User: The target is citrate lyase acyl carrier protein from an unclassified Desulfovibrio.

Target sequence: MHLSKIGEAGSAERGDILVTVTPAQEAGIQVELTGKPVILKQFGRQIKELIAETAAKSGVQHALISAKDGGALDCTIKARVRAAIQRAV

Starting antibody Fv, numbered sequentially along each chain: VH: EVQLQQSGPELVKPGASVKISCKASGYTSTSRGFNWVKQSHGKSLEWIGDIYPLFGETSYNQKFKARATLTVDKSSSTAYMELRSLTSEDSAVYYCVKNGRGTKGSNDGVVWGTGTTVTVSS VL: DIVMTQSPASLAVSLGQRATISCRASKSLDFLGKSFLHWYQQKPGQPPKLLIYLASNLASGVPVRFSGSGSGTDFTLNIHPVEEEDVATYYCQHRFSLPWTFGSGTKLEIK

Here is the predicted structure of the unmutated complex.
């Protein structure tokens, strides 16, 4: 899949996640995650891997994905990542 | 269904190291990390640490951080725990544990491995 | 580290009666409307098996005679009616903050 622009979906509101997908020249998917420190300390690694896995399953091989987690459920995270990717095509 | 098969029992001398394997079979997700848990004498359970396969990120219980190393081979879905400088207090059953679904502490679908008995004896 | 205190250490219950096991955490396990407390059953010679996740949710394949309740720092596992196959040690575990810690266990026996 080829990304041609920045795509964004969601919000940083409680229960949501704001996902921004930026095309990258470097191989692989890089994830930058922000949110409440207590959430990131305990769950940040899991959240980053879910984001990257979702993007890879959508056919992305080169991207920087920035995410601001407001406490989203896994289904919301996946949906926002997919939508941001679609908007970056 | 995920199944976790661990390597067999280990009999080692004090001061030695041991490396235990845990092979995941069945459907598994890279977002579900591997944990390692020590059980001494069939009772107290202690979390050693975890590793997430995609990025290789680890966390360790401070009690084990100086002596434990967690690794993963993504291509074979196999996690490893190396424990160094063994003493008799390290004699225990060691479990690998694959996280359940959900990134925010849900434990639904968690799977425990078969366990590996380590005996440290002079 | 969050300390998990289980009581009693052992419990003997007649078949068909109710077993009640308590778990107390040294700080609240509540976050975003959920309690990050899990219950496990361990039969002799076997690895632990998940019974209850997030304080009150029954894990797949677990009989409805197991139930969990509580929030904050105080949690309860109930087994009603107790059956012979329930002879095991029960552990609570939190997954609120690293490191994950376990209670010391409660051994259930049939009297």
């Amino acid at each position: 899949m080829h990304l041609s622009k920045i795509g964004e979906a969601g919000s940083a509101e409680r229960g949501d996640i704001l996902v921004t997908v930026t095309p990258a020249q470097e191989a692989g998917i890089q994830v930058e995650l922000t949110g409440k420190p207590v959430i990131l300390k305990q769950f940040g690694r899991q959240i980053k891997e879910l984001i990257a896995e979702t993007a890879a399953k959508s056919g992305v091989q080169h991207a920087l994905i920035s995410a601001k987690d407001g406490g989203a459920l896994d289904c919301t995270i996946k949906a926002r990542v997919r939508a941001a990717i679609q908007r970056a095509v | 269904e995920v199944q976790l098969q661990q390597s067999g029992p280990e009999l080692v001398k004090p001061g030695a190291s041991v490396k235990i394997s845990c092979k995941a079979s069945g459907y598994t997700s890279t977002s579900r990390g591997f944990n390692w848990v020590k059980q001494s004498h069939g009772k107290s359970l202690e979390w050693i640490g975890d590793i997430y396969p995609l990025f290789g990120e680890t966390s360790y219980n401070q009690k084990f951080k100086a002596r434990a190393t967690l690794t993963v081979d993504k291509s074979s879905s196999t996690a490893y725990m190396e424990l160094r400088s063994l003493t008799s207090e390290d004699s225990a059953v060691y479990y690998c544990v694959k996280n359940g679904r959900g990134t925010k502490g849900s434990n639904d679908g968690v799977v425990w491995g078969t366990g590996t008995t380590v005996t440290v004896s002079s | 580290d969050i300390v998990m205190t289980q009581s009693p250490a052992s419990l003997a219950v007649s078949l068909g009666q109710r077993a009640t096991i308590s778990c107390r955490a040294s700080k609240s396990l509540d976050f975003l409307g959920k309690s990050f407390l899990h219950w496990y059953q361990q039969k002799p010679g076997q690895p632990p098996k998940l019974l209850i996740y997030l304080a009150s949710n029954l894990a797949s394949g677990v009989p409805v005679r197991f139930s969990g309740s509580g929030s904050g720092t105080d949690f309860t596992l109930n087994i009603h009616p107790v059956e012979e196959e329930d002879v095991a040690t029960y552990y609570c575990q939190h997954r609120f903050s690293l490191p994950w810690t376990f209670g010391s266990g409660t051994k259930l026996e049939i009297k």

All structures and binding effects here are model predictions, so experiments might show something different.

What does the first candidate, VL F96Y in CDR-L3, do?

Advisor: Predicted binding is essentially unchanged. VL Phe96 only grazes the target's Gln42, while tyrosine makes a backbone hydrogen bond with it. That brings no clear advantage, so the starting design remains the current lead.

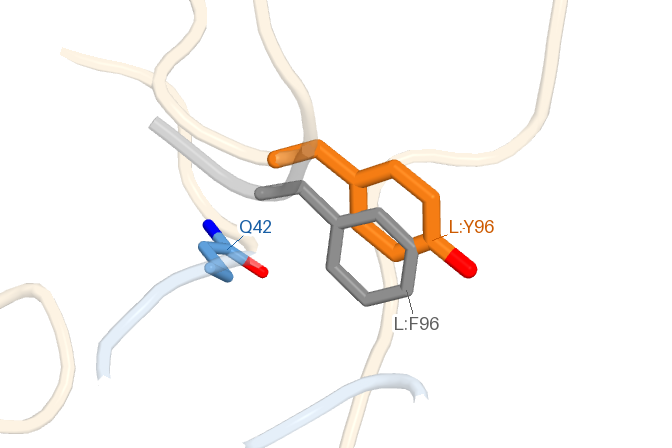
VL F96Y beside target Gln42, with the old side chain gray, the new one orange and target residues blue. Each close-up shows one of several predicted models, with close polar atoms joined by dashes; only those that persist from model to model count as bonds in the text.

User: What about VL F36N, in CDR-L1?

Advisor: It gives a large predicted loss and is dropped. VL Phe36 rests against the target's Phe43, pairing two aromatic rings. The asparagine candidate cannot be placed reliably, but a small polar amide would probably cover that ring poorly.

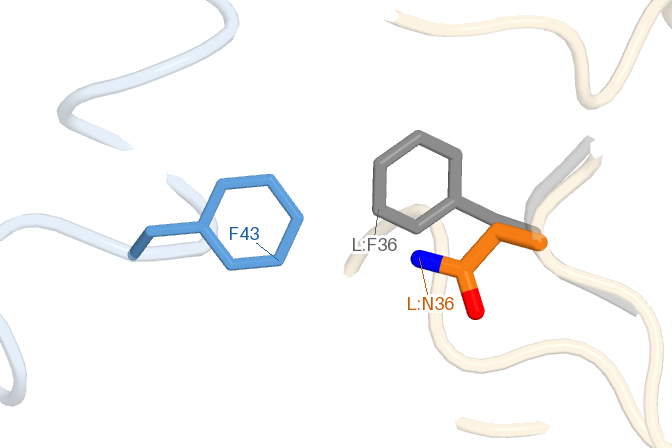
VL F36N laid onto the earlier design's pose, with target Phe43.

User: And VH T103R, in CDR-H3?

Advisor: This is predicted to impair binding, so threonine stays. VH Thr103 nestles among the target's Gln46, Ile47, Leu50 and Asp74, hydrogen bonding to Asp74 through both backbone and side chain. Arginine's placement is uncertain. It could in principle pair with the aspartate, but is probably too long for this partly hydrophobic niche.

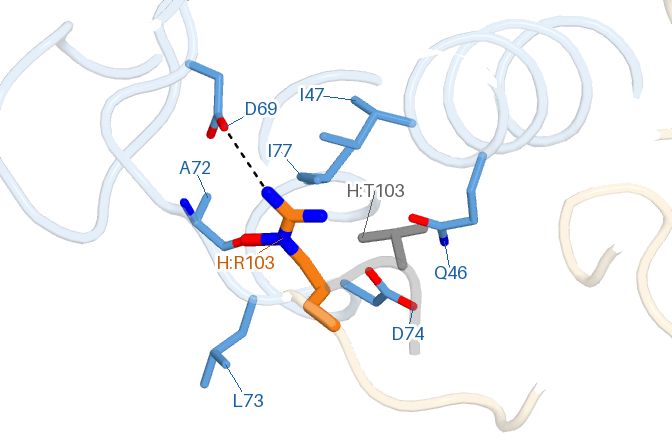
VH T103R among target residues including Gln46, Ile47 and Asp74.

User: How does VH L54K, in CDR-H2, fare?

Advisor: The result is a predicted loss, and it is set aside. VH Leu54 touches the target's Glu49 and Ala52, and its backbone hydrogen bonds to Glu49. Lysine yields no dependable model. Despite the nearby glutamates, this spot may favor a hydrophobic side chain over a charged one.

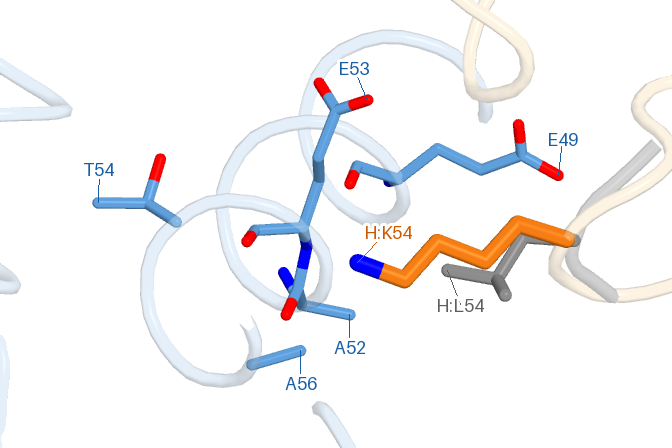
VH L54K laid onto the earlier design's pose, near target Glu49, Ala52, Glu53 and Ala56.

User: What happens with VH K104R, in CDR-H3?

Advisor: It is predicted to improve binding and becomes the current lead. Like lysine, arginine forms a salt bridge with the target's Asp69, hydrogen bonds to the Ala72 backbone and touches Gly71. It leans on target Ile47 where lysine leaned on Phe43, and VL Phe96 gains a backbone hydrogen bond to target Gln42. The broad, flat guanidinium group may fit this site better while keeping the charge.

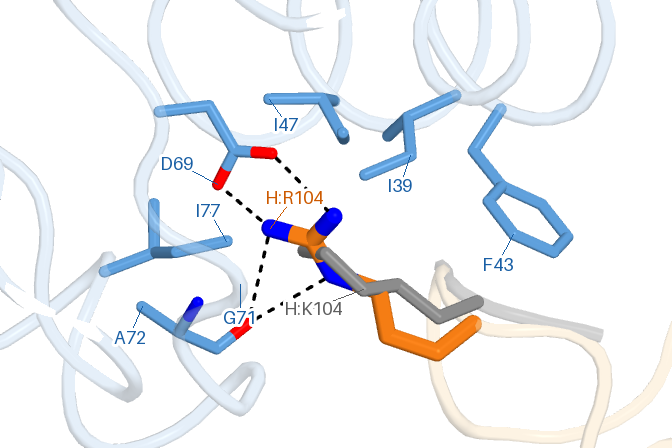
VH K104R with target residues including Phe43, Ile47, Asp69, Gly71 and Ala72.

User: And VH G102K, in the same loop?

Advisor: A large predicted loss rules it out. In the starting model, the VH Gly102 backbone hydrogen bonds to the target's Asp74. The lysine candidate has no reliable placement. The loop may need glycine's small size or backbone freedom more than a charge near that aspartate.

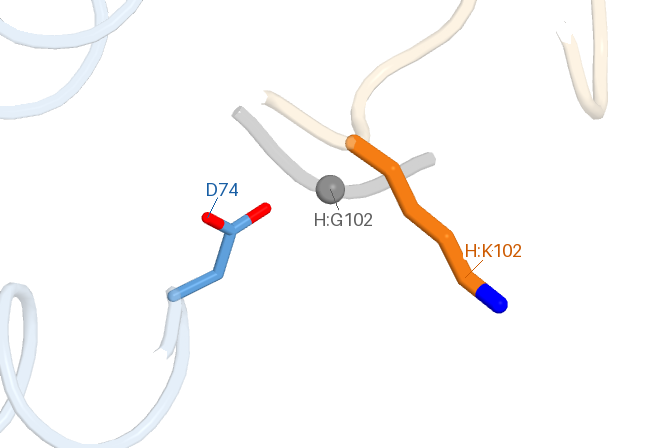
VH G102K near target Asp74.

User: What does VL K34M, in CDR-L1, do?

Advisor: It brings a predicted gain and joins VH K104R in the current lead. Neither lysine nor methionine touches the target consistently, so the contacts do not explain this. An indirect effect on the loop is possible.

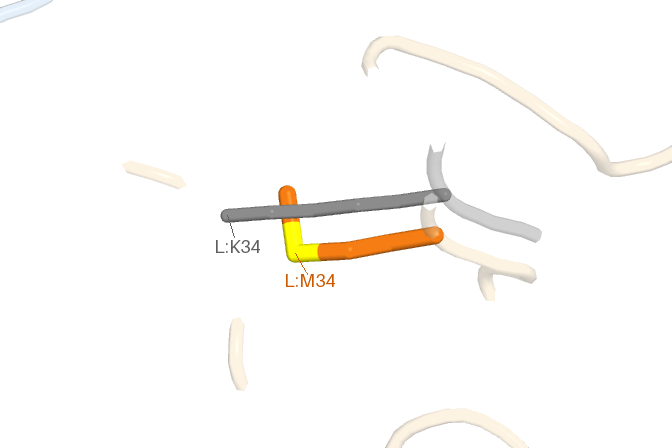
VL K34M, with no target residue close enough to be drawn.

User: How about VH E57W, in CDR-H2?

Advisor: This substitution is predicted to impair binding severely and is discarded. VH Glu57 lies against the target's Arg45 and forms a salt bridge with Lys48. Where tryptophan would sit is unclear, but a bulky neutral ring plausibly suits that positive patch less than an acid does.

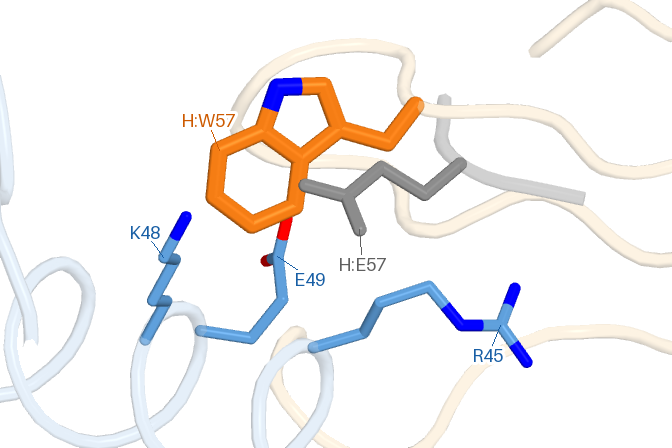
VH E57W near target Arg45, Lys48 and Glu49.

User: What about VH G102P?

Advisor: That is a predicted loss, so glycine stays. In the current lead, VH Gly102 just brushes the target's Asp74, whereas proline meets Phe43. VH Arg101 gains contacts with target Phe43, Ile47 and the Ala72 backbone, but VH Thr103 loses its packing against Gln46, Ile47 and Leu50. Rigid proline seems to rearrange the loop at the threonine's expense.

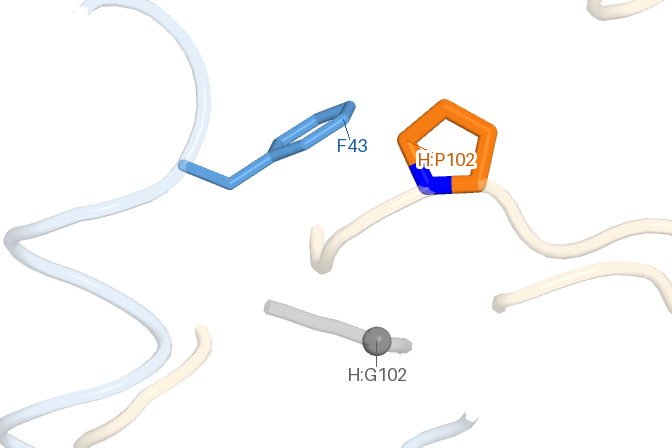
VH G102P beside target Phe43, with the old binder laid onto the new pose.

User: And VH S29F, in CDR-H1?

Advisor: The predicted loss is large, and the current lead stands. VH Ser29 hydrogen bonds to the target's Glu53. The modelled complex with phenylalanine is uncertain, but the ring has no hydroxyl to offer and may crowd the target's helix.

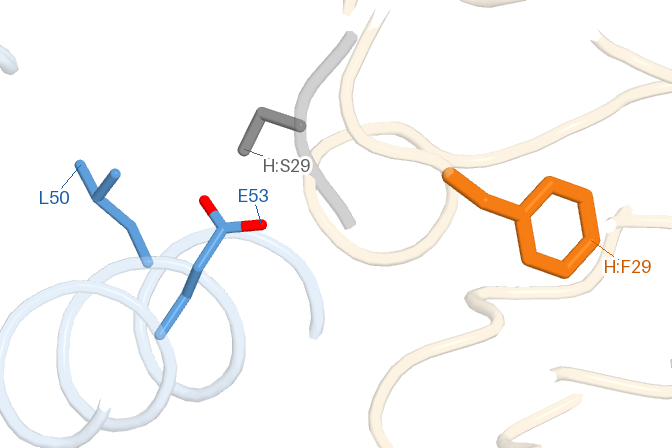
VH S29F laid onto the earlier design's pose, with target Leu50 and Glu53.

User: What if VH R104K restores the original lysine?

Advisor: It is predicted to impair binding sharply, so arginine is kept. Arginine engages the target's Ile47, Asp69, Gly71 and Ala72, while the lysine candidate cannot be positioned with confidence. The direction agrees with the earlier comparison, suggesting that charge alone is not enough. VL Met34 is now present, but the contacts do not explain why the gap is wider.

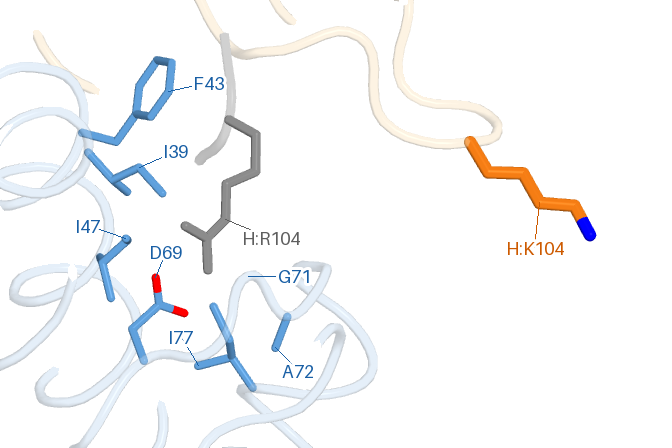
VH R104K laid onto the earlier design's pose, near target Ile47, Asp69, Gly71 and Ala72.

User: How does VH L54F fare?

Advisor: It gives a large predicted gain and is carried into the current lead. Phenylalanine keeps leucine's backbone hydrogen bond to the target's Glu49 and its contact with Ala52. It also reaches Glu53 and Ala56 on the helix, and Ile29 on a strand. The ring probably covers a hydrophobic patch that leucine only partly fills, consistent with lysine's poor showing. Elsewhere, VH Arg104 gains contact with target Phe43, and VH Glu57 loses its salt bridge to Lys48.

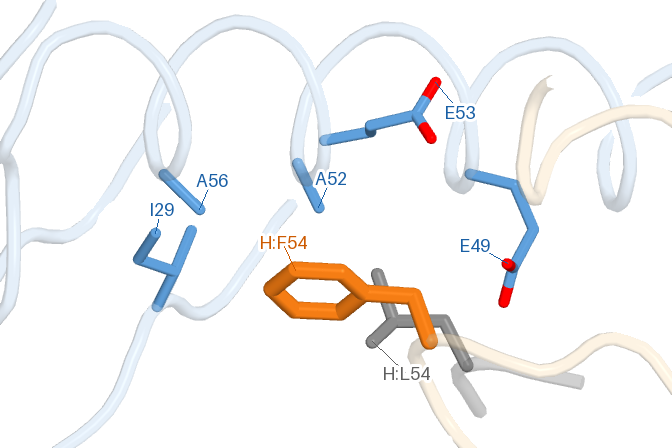
VH L54F with target Ile29, Glu49, Ala52, Glu53 and Ala56.

User: What about nearby VH Y52N?

Advisor: Here the predicted loss is large, so tyrosine remains. VH Tyr52 lies across the target's Arg45, Gln46 and Glu49 and hydrogen bonds to Gln46. No trustworthy arrangement emerges for asparagine, which can hydrogen bond but probably lacks the reach and surface to span these residues.

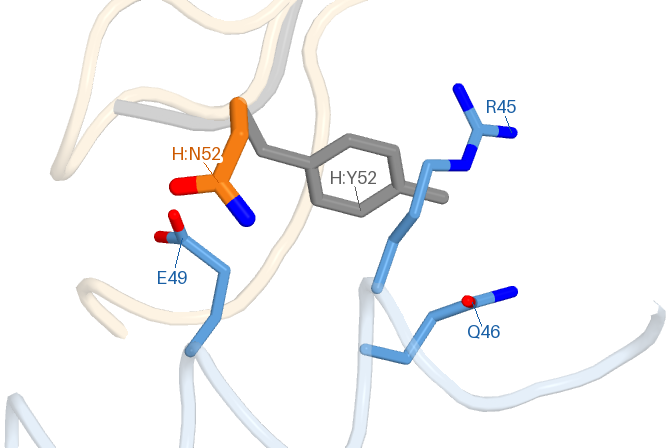
VH Y52N laid onto the earlier design's pose, with target Arg45, Gln46 and Glu49.

User: And VH T30L, in CDR-H1?

Advisor: It is predicted to impair binding and is not kept. VH Thr30 hydrogen bonds to the target's Glu49, lies against Glu53 and bonds to it through the backbone. Leucine retains only the backbone bond. VH Ser31 gains hydrogen bonds to target Glu53 and the VH Glu57 salt bridge returns, but VH Ser31, Phe55 and Arg104 each lose some packing. A hydroxyl likely suits this acidic surface better than a hydrocarbon.

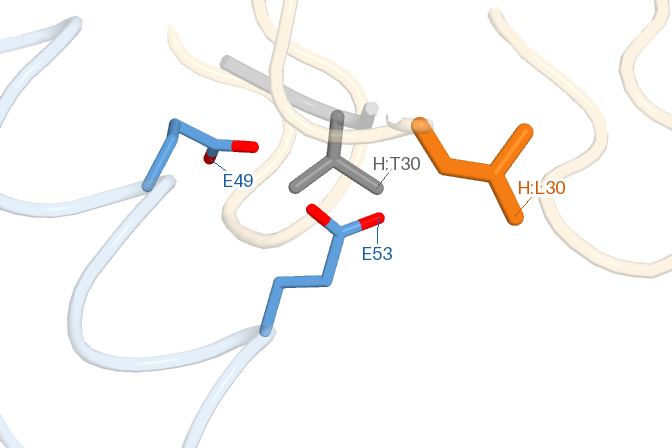
VH T30L beside target Glu49 and Glu53.

User: What does VL F36Y do?

Advisor: Predicted binding stays about level, and the current lead keeps phenylalanine. Either ring rests against the target's Phe43, and with tyrosine VH Glu57 regains its salt bridge to target Lys48. Taken with the asparagine result, this suggests that the ring matters and an added hydroxyl is tolerated.

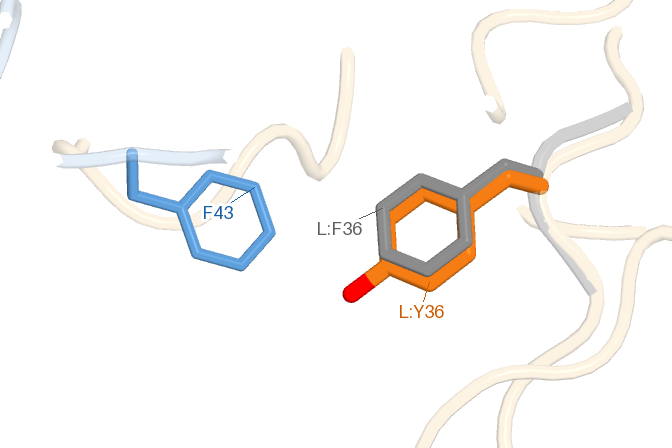
VL F36Y beside target Phe43.

User: How about VH S31E, in CDR-H1?

Advisor: It is rejected, with a large predicted loss. VH Ser31 fits against the target's Gln46, Glu49 and Leu50, and glutamate keeps only the last two. The VH Glu57 salt bridge reappears, but VH Phe55 loses packing with target Glu49, and VH Thr103 with Gln46 and Ile47. A longer, negative side chain near target Glu49 and Glu53 probably causes both repulsion and crowding.

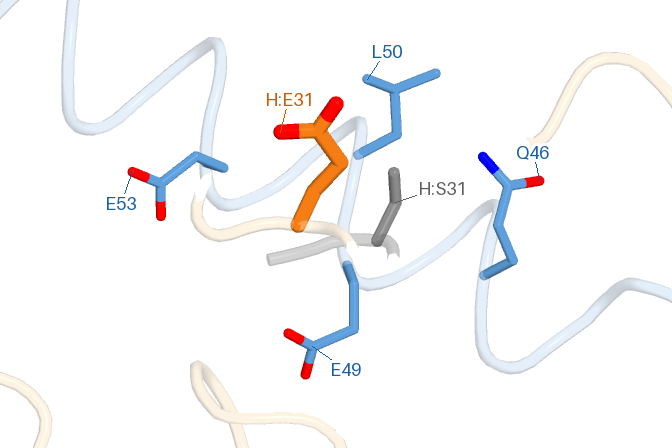
VH S31E with target Gln46, Glu49, Leu50 and Glu53.

User: And VH E57R?

Advisor: Reversing this charge is predicted to impair binding greatly, so glutamate stays. Glutamate lies against the target's Arg45, whereas arginine forms a salt bridge with Glu49 and the antibody shifts. VH Phe54 reaches target Lys57 and VH Phe55 meets Glu53, but VH Ser29 and Thr30 lose their earlier hydrogen bonds, with Thr30 forming a different one to Glu53. As with tryptophan, removing the acid beside target Arg45 and Lys48 seems costly.

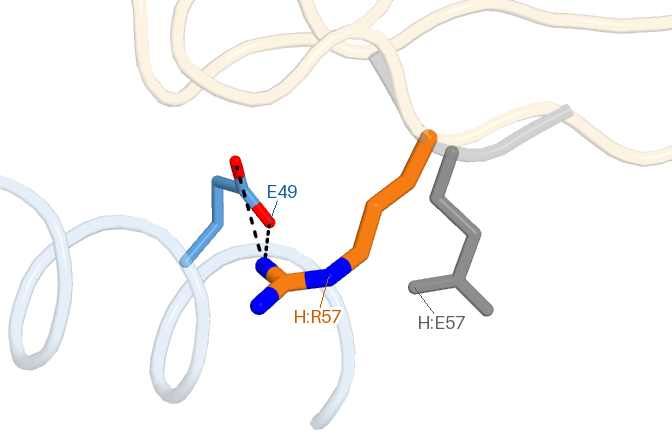
VH E57R beside target Glu49, with the old binder laid onto the new pose.

User: Which design is best overall?

Advisor: The one combining VH K104R, VL K34M and VH L54F. It shows a large predicted gain over the start, and its interface is modelled with confidence.

Final sequence: VH: EVQLQQSGPELVKPGASVKISCKASGYTSTSRGFNWVKQSHGKSLEWIGDIYPFFGETSYNQKFKARATLTVDKSSSTAYMELRSLTSEDSAVYYCVKNGRGTRGSNDGVVWGTGTTVTVSS VL: DIVMTQSPASLAVSLGQRATISCRASKSLDFLGMSFLHWYQQKPGQPPKLLIYLASNLASGVPVRFSGSGSGTDFTLNIHPVEEEDVATYYCQHRFSLPWTFGSGTKLEIK

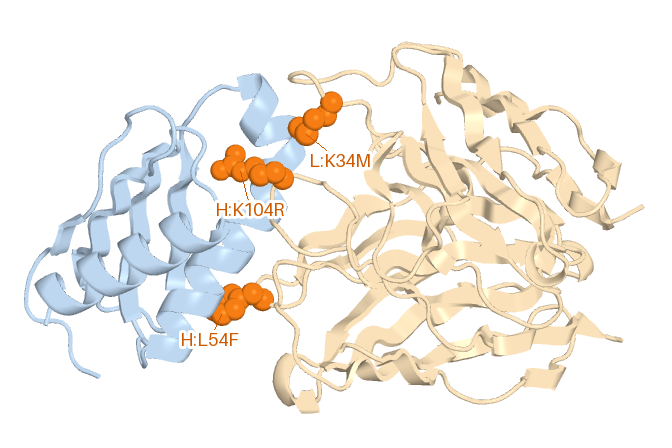
The whole final complex, with the target pale blue, the binder pale orange and side chains that differ from the start as orange spheres.

User: What does this target want from a binder?

Advisor: The predictions favor aromatic rings along its helical face: phenylalanine at VH 54 over target Ile29, Ala52 and Ala56, tyrosine at VH 52 across Arg45, Gln46 and Glu49, and phenylalanine or tyrosine at VL 36 against Phe43. VH Phe55 and VL Phe31 add packing, though neither is varied here.

They also favor well-placed charges: arginine at VH 104 for target Asp69, and glutamate at VH 57 near Arg45, which also pairs with VH Asp50. Small hydroxyl side chains suit VH 29 to 31, near target Glu49 and Glu53, and VH 103, at Asp74. Glycine is preferred at VH 102, and methionine over lysine at VL 34, for no evident contact reason.

The predictions argue against replacing the rings with small amides, enlarging those small residues, or adding a positive charge merely because a target acid is near. A new contact can come with a predicted loss when established ones are disturbed.